Side-chain swaps in a minibinder against a bacterial hemerythrin-like protein

The binder covers a largely helical surface of a bacterial hemerythrin-like domain-containing protein, where exposed hydrophobic side chains lie among charged and polar ones. It is a 75-residue minibinder that lays two helices against this surface. All structures here are modeled, and every effect on binding is a prediction drawn from them rather than a measurement.

Target sequence: MIITNYMRDEHRECDELFADAEKSVIDGDFGEAEKKFLLFANETLKHFKKEEESLFPTFEEISGSTEGPTRIMKFEHEQVRGLIGKMAEAIENKETDAYLSLAESMMILLQQHNMKEEQMLYAMCDRVIPQDKKEETLEAMKETVL

Starting binder sequence: QKVDQKALKELMNLAFELMKVDAKINKAVKKKKAAAKKGKKKDAKEAQEEIEKLQKKFDKLFKKFKKLLKRLDHQ

Each trial applies one or more swaps to the best binder so far, called the reference, and is compared with it. The starting binder is the first reference.

In trial 1, Leu8Val, Phe65Val, Leu69Pro and Asp73Glu together are predicted to hinder binding severely. In the reference, the binder's Leu8 rests against target Phe59, Ile62, Ser63 and Val128, while its second-helix residues Phe65, Leu69 and Asp73 engage the target from Met120 to Arg127. The variant cannot be placed reliably, so its contacts are unknown. Smaller side chains and a helix-breaking proline are plausible causes, but none is isolated. The swaps are dropped.

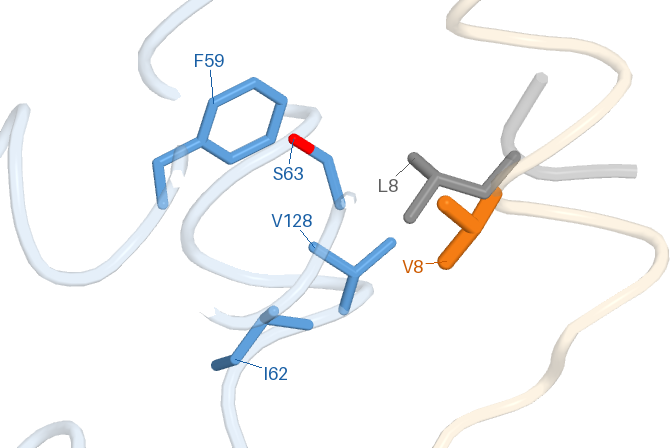
Leu8Val near target Phe59, Ile62, Ser63 and Val128, with the old side chain gray, the new one orange and the target's residues blue. The close-ups each come from a single predicted structure, whose polar contacts are dashed; the text follows the consensus of the predictions, so the two can differ.

With Phe58Glu applied in trial 2, predicted binding is reduced. The binder's ring lies against target Met115 and Met120, whereas glutamate finds no lasting partner. A charged group is probably a poor match for these methionines, and Phe58 stays.

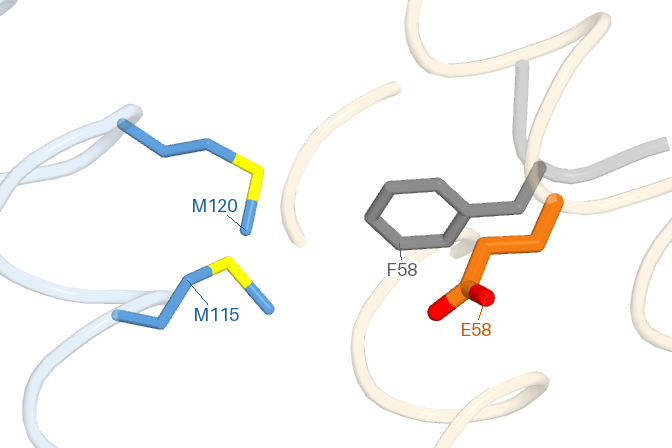
Phe58Glu near target Met115 and Met120.

Trial 3 alters the binder by Phe16Tyr, Leu18Ile, Phe58Asn and Leu72Ile, and its modeled grip stays about as it was. The binder's Tyr16 still meets target Gly68 and Ile72, and its Ile18 still meets target Met120. Asn58 gives up the binder's contacts at that position, while binder residues 69 and 72 gain backbone hydrogen bonds to target Arg127. Either these offset the missing ring, or neutral asparagine costs less than glutamate. The reference is unchanged.

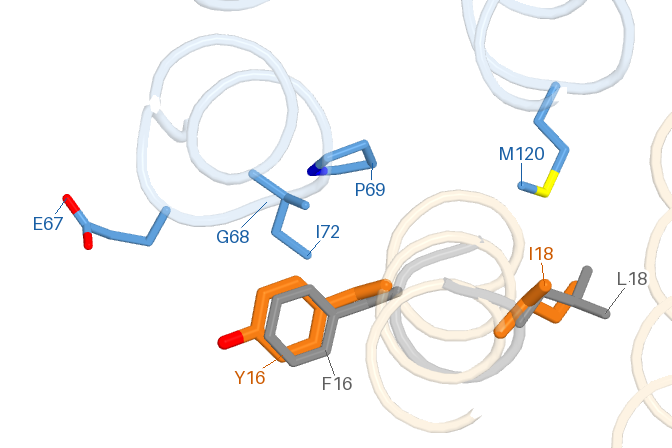
Phe16Tyr and Leu18Ile near target Glu67, Gly68, Pro69, Ile72 and Met120.

In trial 4, the combination of Gln5His, Ala15Leu, Phe16Tyr and Met19Leu is a large predicted loss for binding. No dependable complex emerges, and the swaps are discarded. In the reference, the binder's Met19 reaches target Pro69, Ile72, Met73, Lys116 and Met120, and its Ala15 sits against target Met120. A branched leucine at either site might crowd the interface. Phe16Tyr is a less likely cause, since it also appears in the neutral trial 3.

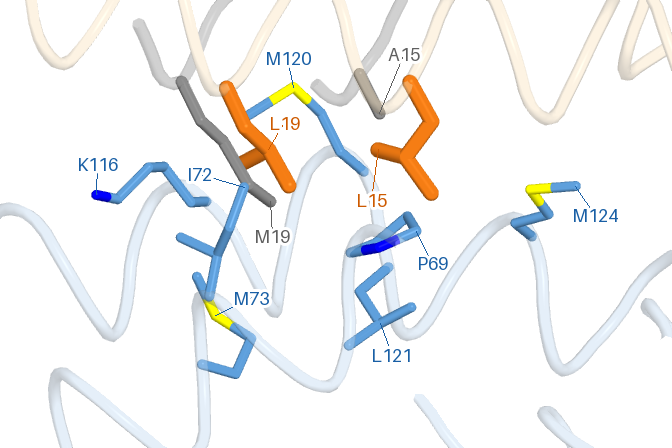
Met19Leu and Ala15Leu near target Pro69, Ile72, Met73, Lys116, Met120, Leu121 and Met124.

In trial 5, Leu18Val is predicted to help binding. Both side chains touch target Met120. Elsewhere, the binder's Phe58 loses that methionine and its Asp22 comes close to the like-charged target Glu76, so the contacts do not explain the gain. The variant becomes the reference.

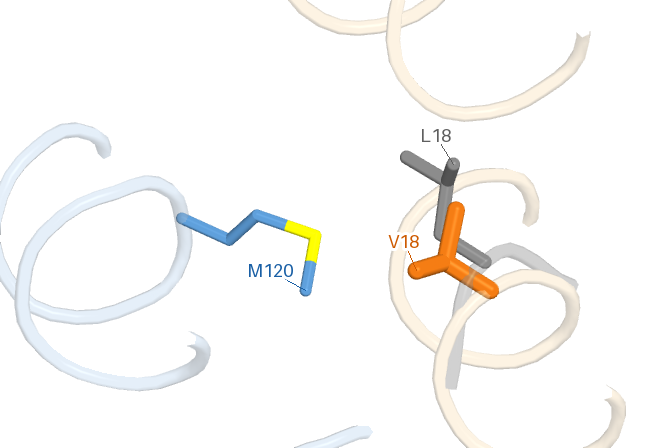
Leu18Val near target Met120.

With Phe65Gln applied in trial 6, computed binding is sharply reduced. The binder's ring covers target Met120 and Met124. Glutamine still touches the first and hydrogen-bonds to its backbone, but leaves the second. The binder's first helix also loses contacts with target Ile72, Met73 and Met120, despite new ones near its N-terminus. A hydrogen bond apparently cannot replace a broad nonpolar face here, so Phe65 stays.

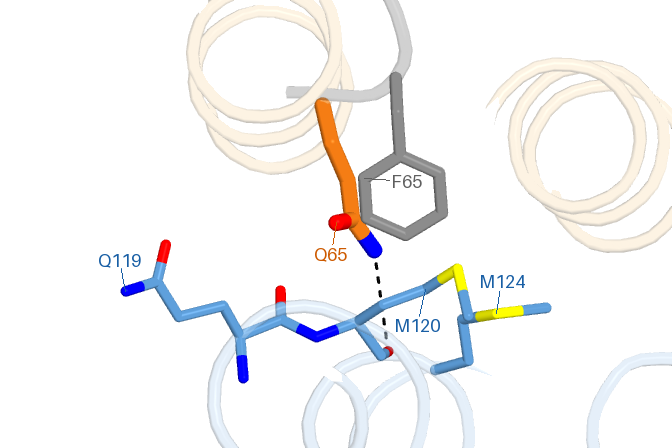
Phe65Gln near target Gln119, Met120 and Met124.

Trial 7 alters the binder by Phe16Val, Ala23Gln, Lys27Ala and Phe65Trp, and its predicted grip tightens. The binder's Val16 adds target Pro69 to its contacts with target Gly68 and Ile72. Its Gln23 hydrogen-bonds to target Glu76, where alanine had no partner, and its Trp65 extends to target Gln119 while still covering both methionines. Binder position 27 makes no lasting contact in either form, and the binder's Asp22 is no longer close to target Glu76. The credit cannot be divided, and all four swaps enter the reference.

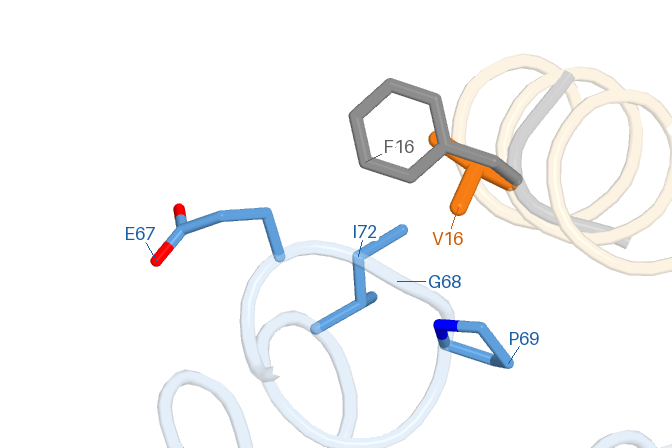
Phe16Val near target Glu67, Gly68, Pro69 and Ile72.

In trial 8, the set Val16Leu, Val18Trp, Met19Trp and Gln23Glu is a predicted loss for binding. The binder's Leu16 no longer reaches target Ile72, although its Trp18 adds target Met115 and its Trp19 keeps the methionine's partners. Its Glu23 trades the hydrogen bond with target Glu76 for a salt bridge with target Lys116, and its Asp22 loses target Gln112. The added bulk may shift the first helix. None of the swaps is kept.

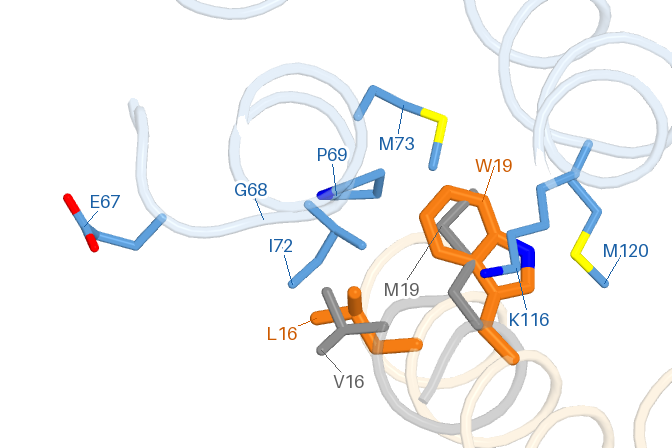
Met19Trp and Val16Leu near target Glu67, Gly68, Pro69, Ile72, Met73, Lys116 and Met120.

In trial 9, Met12Gln, Val16Ile, Leu69Ile and Asp73Tyr are predicted to hinder binding greatly. The binder's Gln12 puts a polar amide against target Phe59 and Pro69 and loses target Ser63. Its Tyr73 lies against target Arg127 and Val128 but cannot form the aspartate's salt bridge. The two isoleucines keep or extend their contacts, which makes the other two swaps likelier causes. The reference stands.

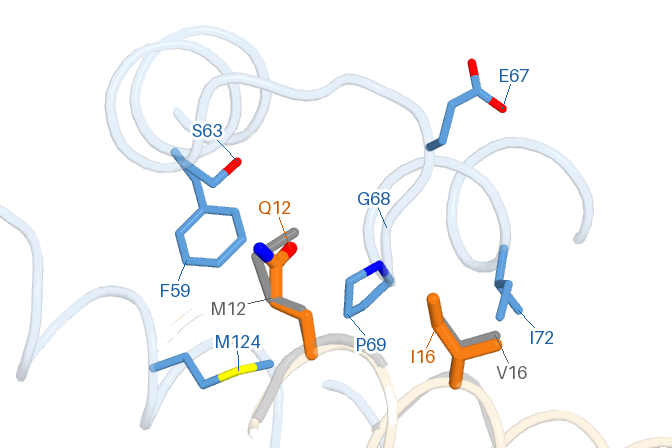
Met12Gln and Val16Ile near target Phe59, Ser63, Glu67, Gly68, Pro69, Ile72 and Met124.

With Val3Ile, Met12Glu, Lys20Asn and Leu72Asn applied in trial 10, modeled binding is reduced. The binder's Glu12 hydrogen-bonds to target Ser63 but places a charge among target Phe59, Pro69 and Met124, which is probably costly. Its Asn20 only grazes target Ile72, where lysine made firmer contact. Its Ile3 keeps target Val128, and its Asn72 gains a backbone hydrogen bond to target Arg127. The set is not retained.

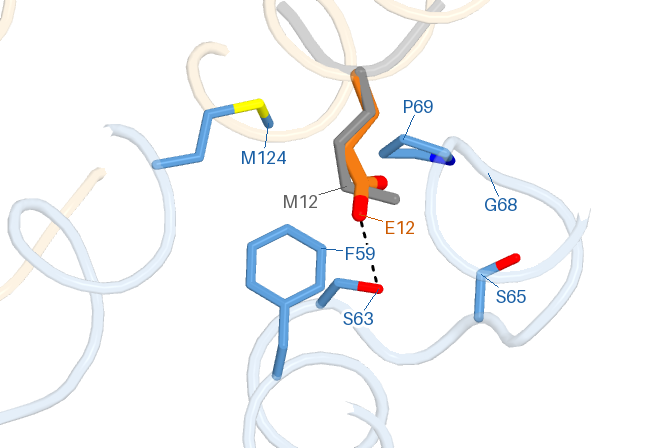
Met12Glu near target Phe59, Ser63, Ser65, Gly68, Pro69 and Met124.

Trial 11 alters the binder by Met12Leu, Met19Glu, Asp22Ser and Leu69Ile, and its predicted grip loosens greatly. The binder's Glu19 abandons target Pro69, Met73 and Met120, and gains a salt bridge to target Lys116 at the price of approaching target Glu76. Its Ser22 loses the aspartate's hydrogen bond to target Gln112 and salt bridge to target Lys116. These changes seem weightier than those at binder positions 12 and 69, which stay hydrophobic and in contact. The reference is kept.

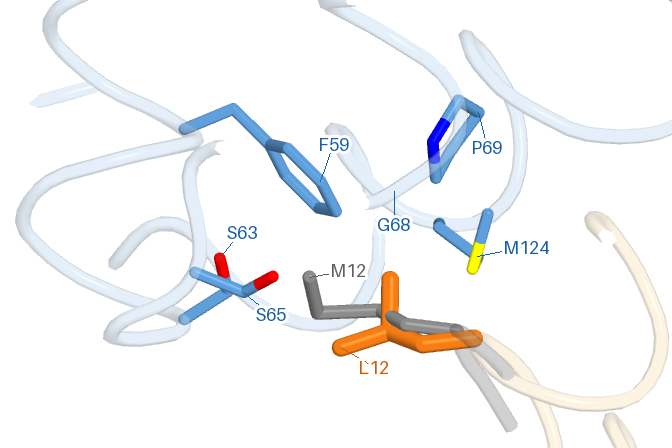
Met12Leu near target Phe59, Ser63, Ser65, Gly68, Pro69 and Met124.

In trial 12, Leu69Phe makes no real difference to predicted binding. The reference leucine touches target Arg127, and the ring also reaches target Ala123 and Met124. The wider contact brings no evident benefit, and the swap is not adopted here.

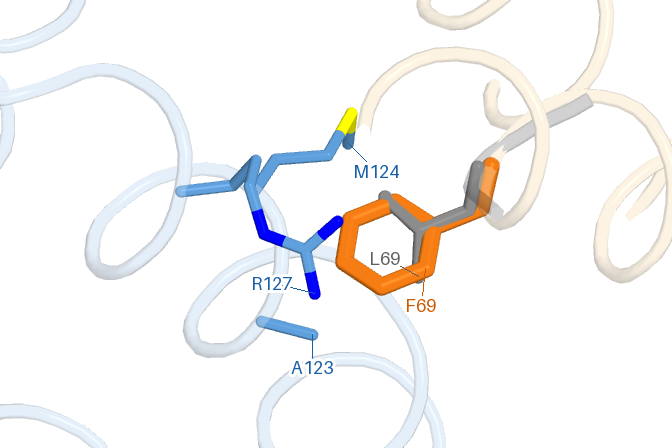
Leu69Phe near target Ala123, Met124 and Arg127.

In trial 13, Met12Ile, Asn26Leu, Lys30Glu and Leu69Phe are predicted to help binding. The binder's Ile12 keeps the methionine's partners. Its Leu26 adds target Ile108 and Leu109 to the asparagine's contact with target Gln112, and its Glu30 forms a new hydrogen bond to target Ser105. Nearby, the binder's Val29 meets target Ile108 and its Lys33 bonds to the backbone of target Ser101. Since Leu69Phe is neutral alone, closer seating of this stretch of the first helix is a reasonable, though unisolated, explanation. All four swaps pass into the reference.

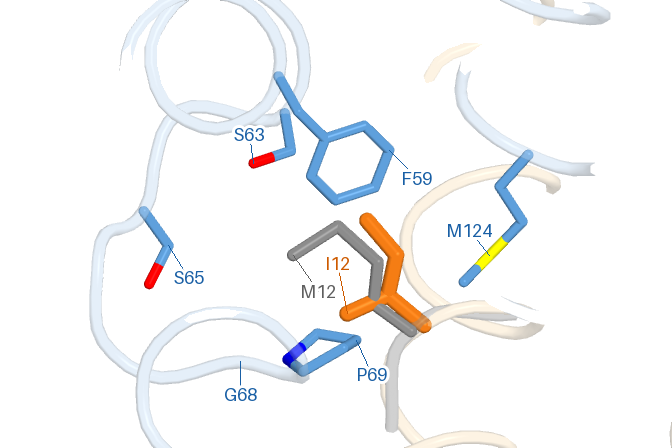
Met12Ile near target Phe59, Ser63, Ser65, Gly68, Pro69 and Met124.

With Trp65Phe applied in trial 14, computed binding is maintained. The smaller ring loses target Gln119 but still covers target Met120 and Met124. Given the result with glutamine, covering the methionines seems to be what counts. The reference keeps Trp65.

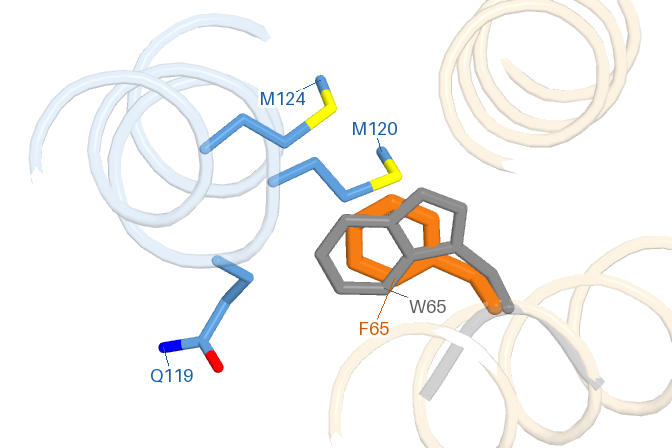
Trp65Phe near target Gln119, Met120 and Met124.

Trial 15 alters the binder by Gln5Lys, Trp65Phe, Arg71Lys and Leu72Phe, and its expected grip is essentially unchanged. The binder's Lys5 hydrogen-bonds to the backbone of target Ile62, which glutamine only brushes in this reference, and its Phe72 adds target Val128. Binder position 65 behaves as in trial 14, and position 71 has no lasting partner. These peripheral additions appear to matter little and are not carried forward.

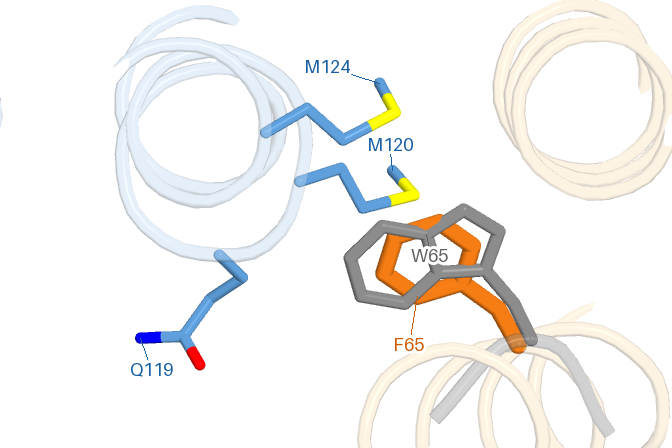
Trp65Phe near target Gln119, Met120 and Met124.

In trial 16, Phe69Asp is predicted to be of little consequence for binding. The ring's contacts with target Ala123, Met124 and Arg127 give way to a salt bridge and a backbone hydrogen bond with that arginine. Arginine offers both a nonpolar stem and a positive charge, which may be why either chemistry serves. The reference retains Phe69.

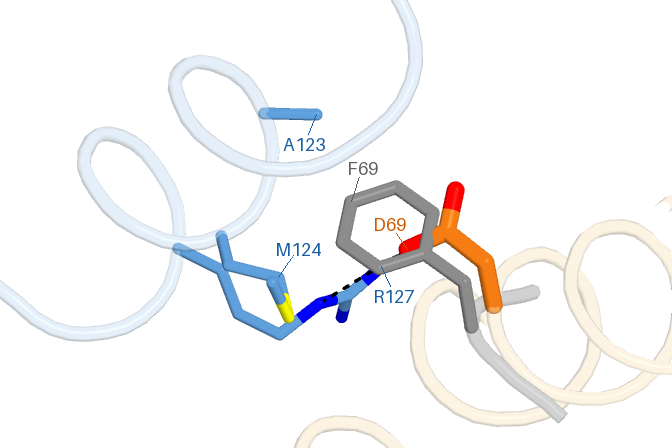
Phe69Asp near target Ala123, Met124 and Arg127.

In trial 17, Ile12Tyr is neutral for predicted binding. Tyrosine keeps target Phe59 and Ser63 and exchanges target Pro69 for Met124. The site seems to have room for a ring, but the reference keeps Ile12.

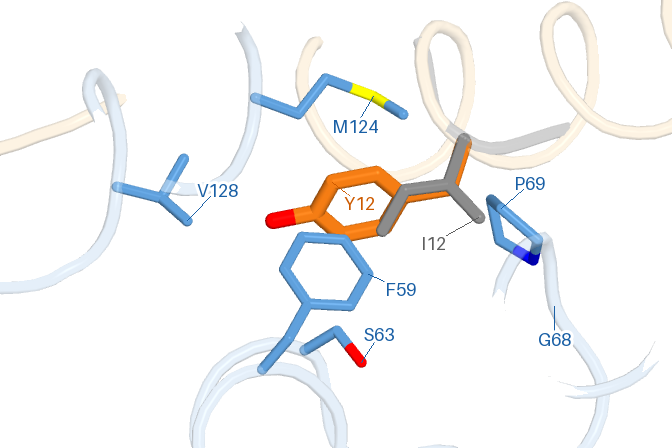
Ile12Tyr near target Phe59, Ser63, Gly68, Pro69, Met124 and Val128.

With Glu49Lys applied in trial 18, modeled binding is maintained. Neither side chain at this second-helix position makes lasting contact with the target, which probably explains why reversing the charge matters so little. The swap is not kept.

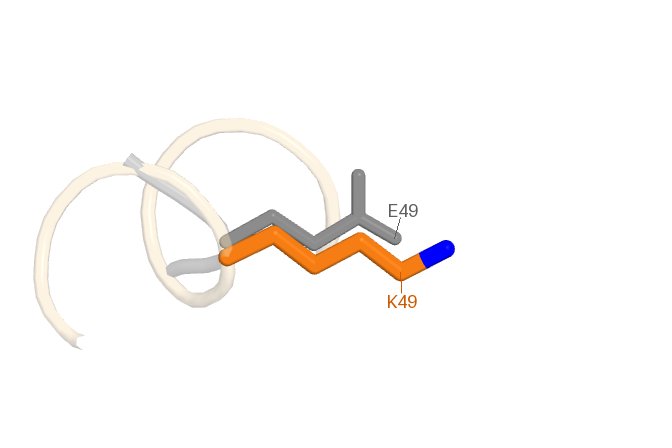
Glu49Lys, with no target residue close enough to be drawn.

Trial 19 alters the binder by Ile12Leu, Gln23Leu, Ala36Leu and His74Asn, and its predicted grip remains much the same. The binder's Leu12 exchanges target Ser63 for Met124. Its Leu23 gives up the hydrogen bond to target Glu76 but lies against target Ile72, Phe75 and Glu76, perhaps an even trade. Binder positions 36 and 74 have no lasting partners. The reference is unchanged.

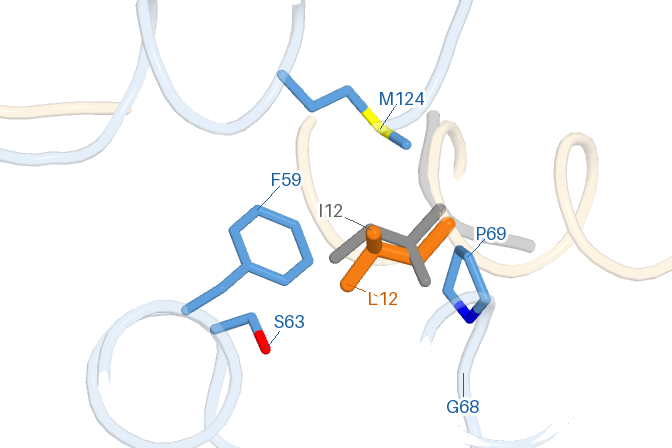
Ile12Leu near target Phe59, Ser63, Gly68, Pro69 and Met124.

The best design overall is the reference from trial 13, with a confidently modeled interface and far better predicted binding than the start. It carries Met12Ile, Phe16Val, Leu18Val, Ala23Gln, Asn26Leu, Lys27Ala, Lys30Glu, Phe65Trp and Leu69Phe.

Final binder sequence: QKVDQKALKELINLAVEVMKVDQKILAAVEKKKAAAKKGKKKDAKEAQEEIEKLQKKFDKLFKKWKKLFKRLDHQ

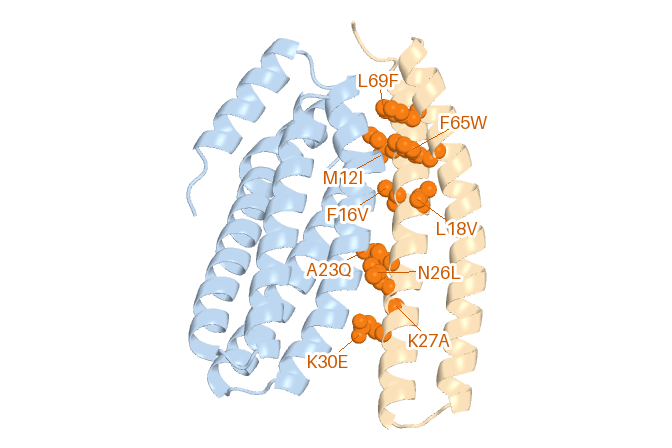
The whole final complex, with the target pale blue, the binder pale orange and the side chains that differ from the start as orange spheres.

The predictions favor a hydrophobic center on the binder, with phenylalanine or tryptophan at position 65 over target Met120 and Met124, and valine at 18 beside target Met120. Binder position 58 is best left as phenylalanine against target Met115. With evidence from combined swaps only, they favor methionine at binder position 19 among target Pro69, Ile72, Met73 and Met120, and valine at 16 against target Gly68, Pro69 and Ile72. Binder position 12 accepts isoleucine, leucine or tyrosine beside target Phe59.

Around this center, and again from combined swaps, the predictions favor the binder's Asp22 against target Gln112 and Lys116, its Leu26 on target Ile108 and Leu109, its Glu30 at target Ser105 and its Asp73 paired with target Arg127. Binder position 23 takes glutamine or leucine, and 69 takes leucine, phenylalanine or aspartate. The clearest things to avoid are glutamine at binder position 65 and glutamate at 58. Glutamine or glutamate at binder position 12, replacement of its Met19 or Asp22, and proline in its second helix appear only in combinations predicted to bind less well.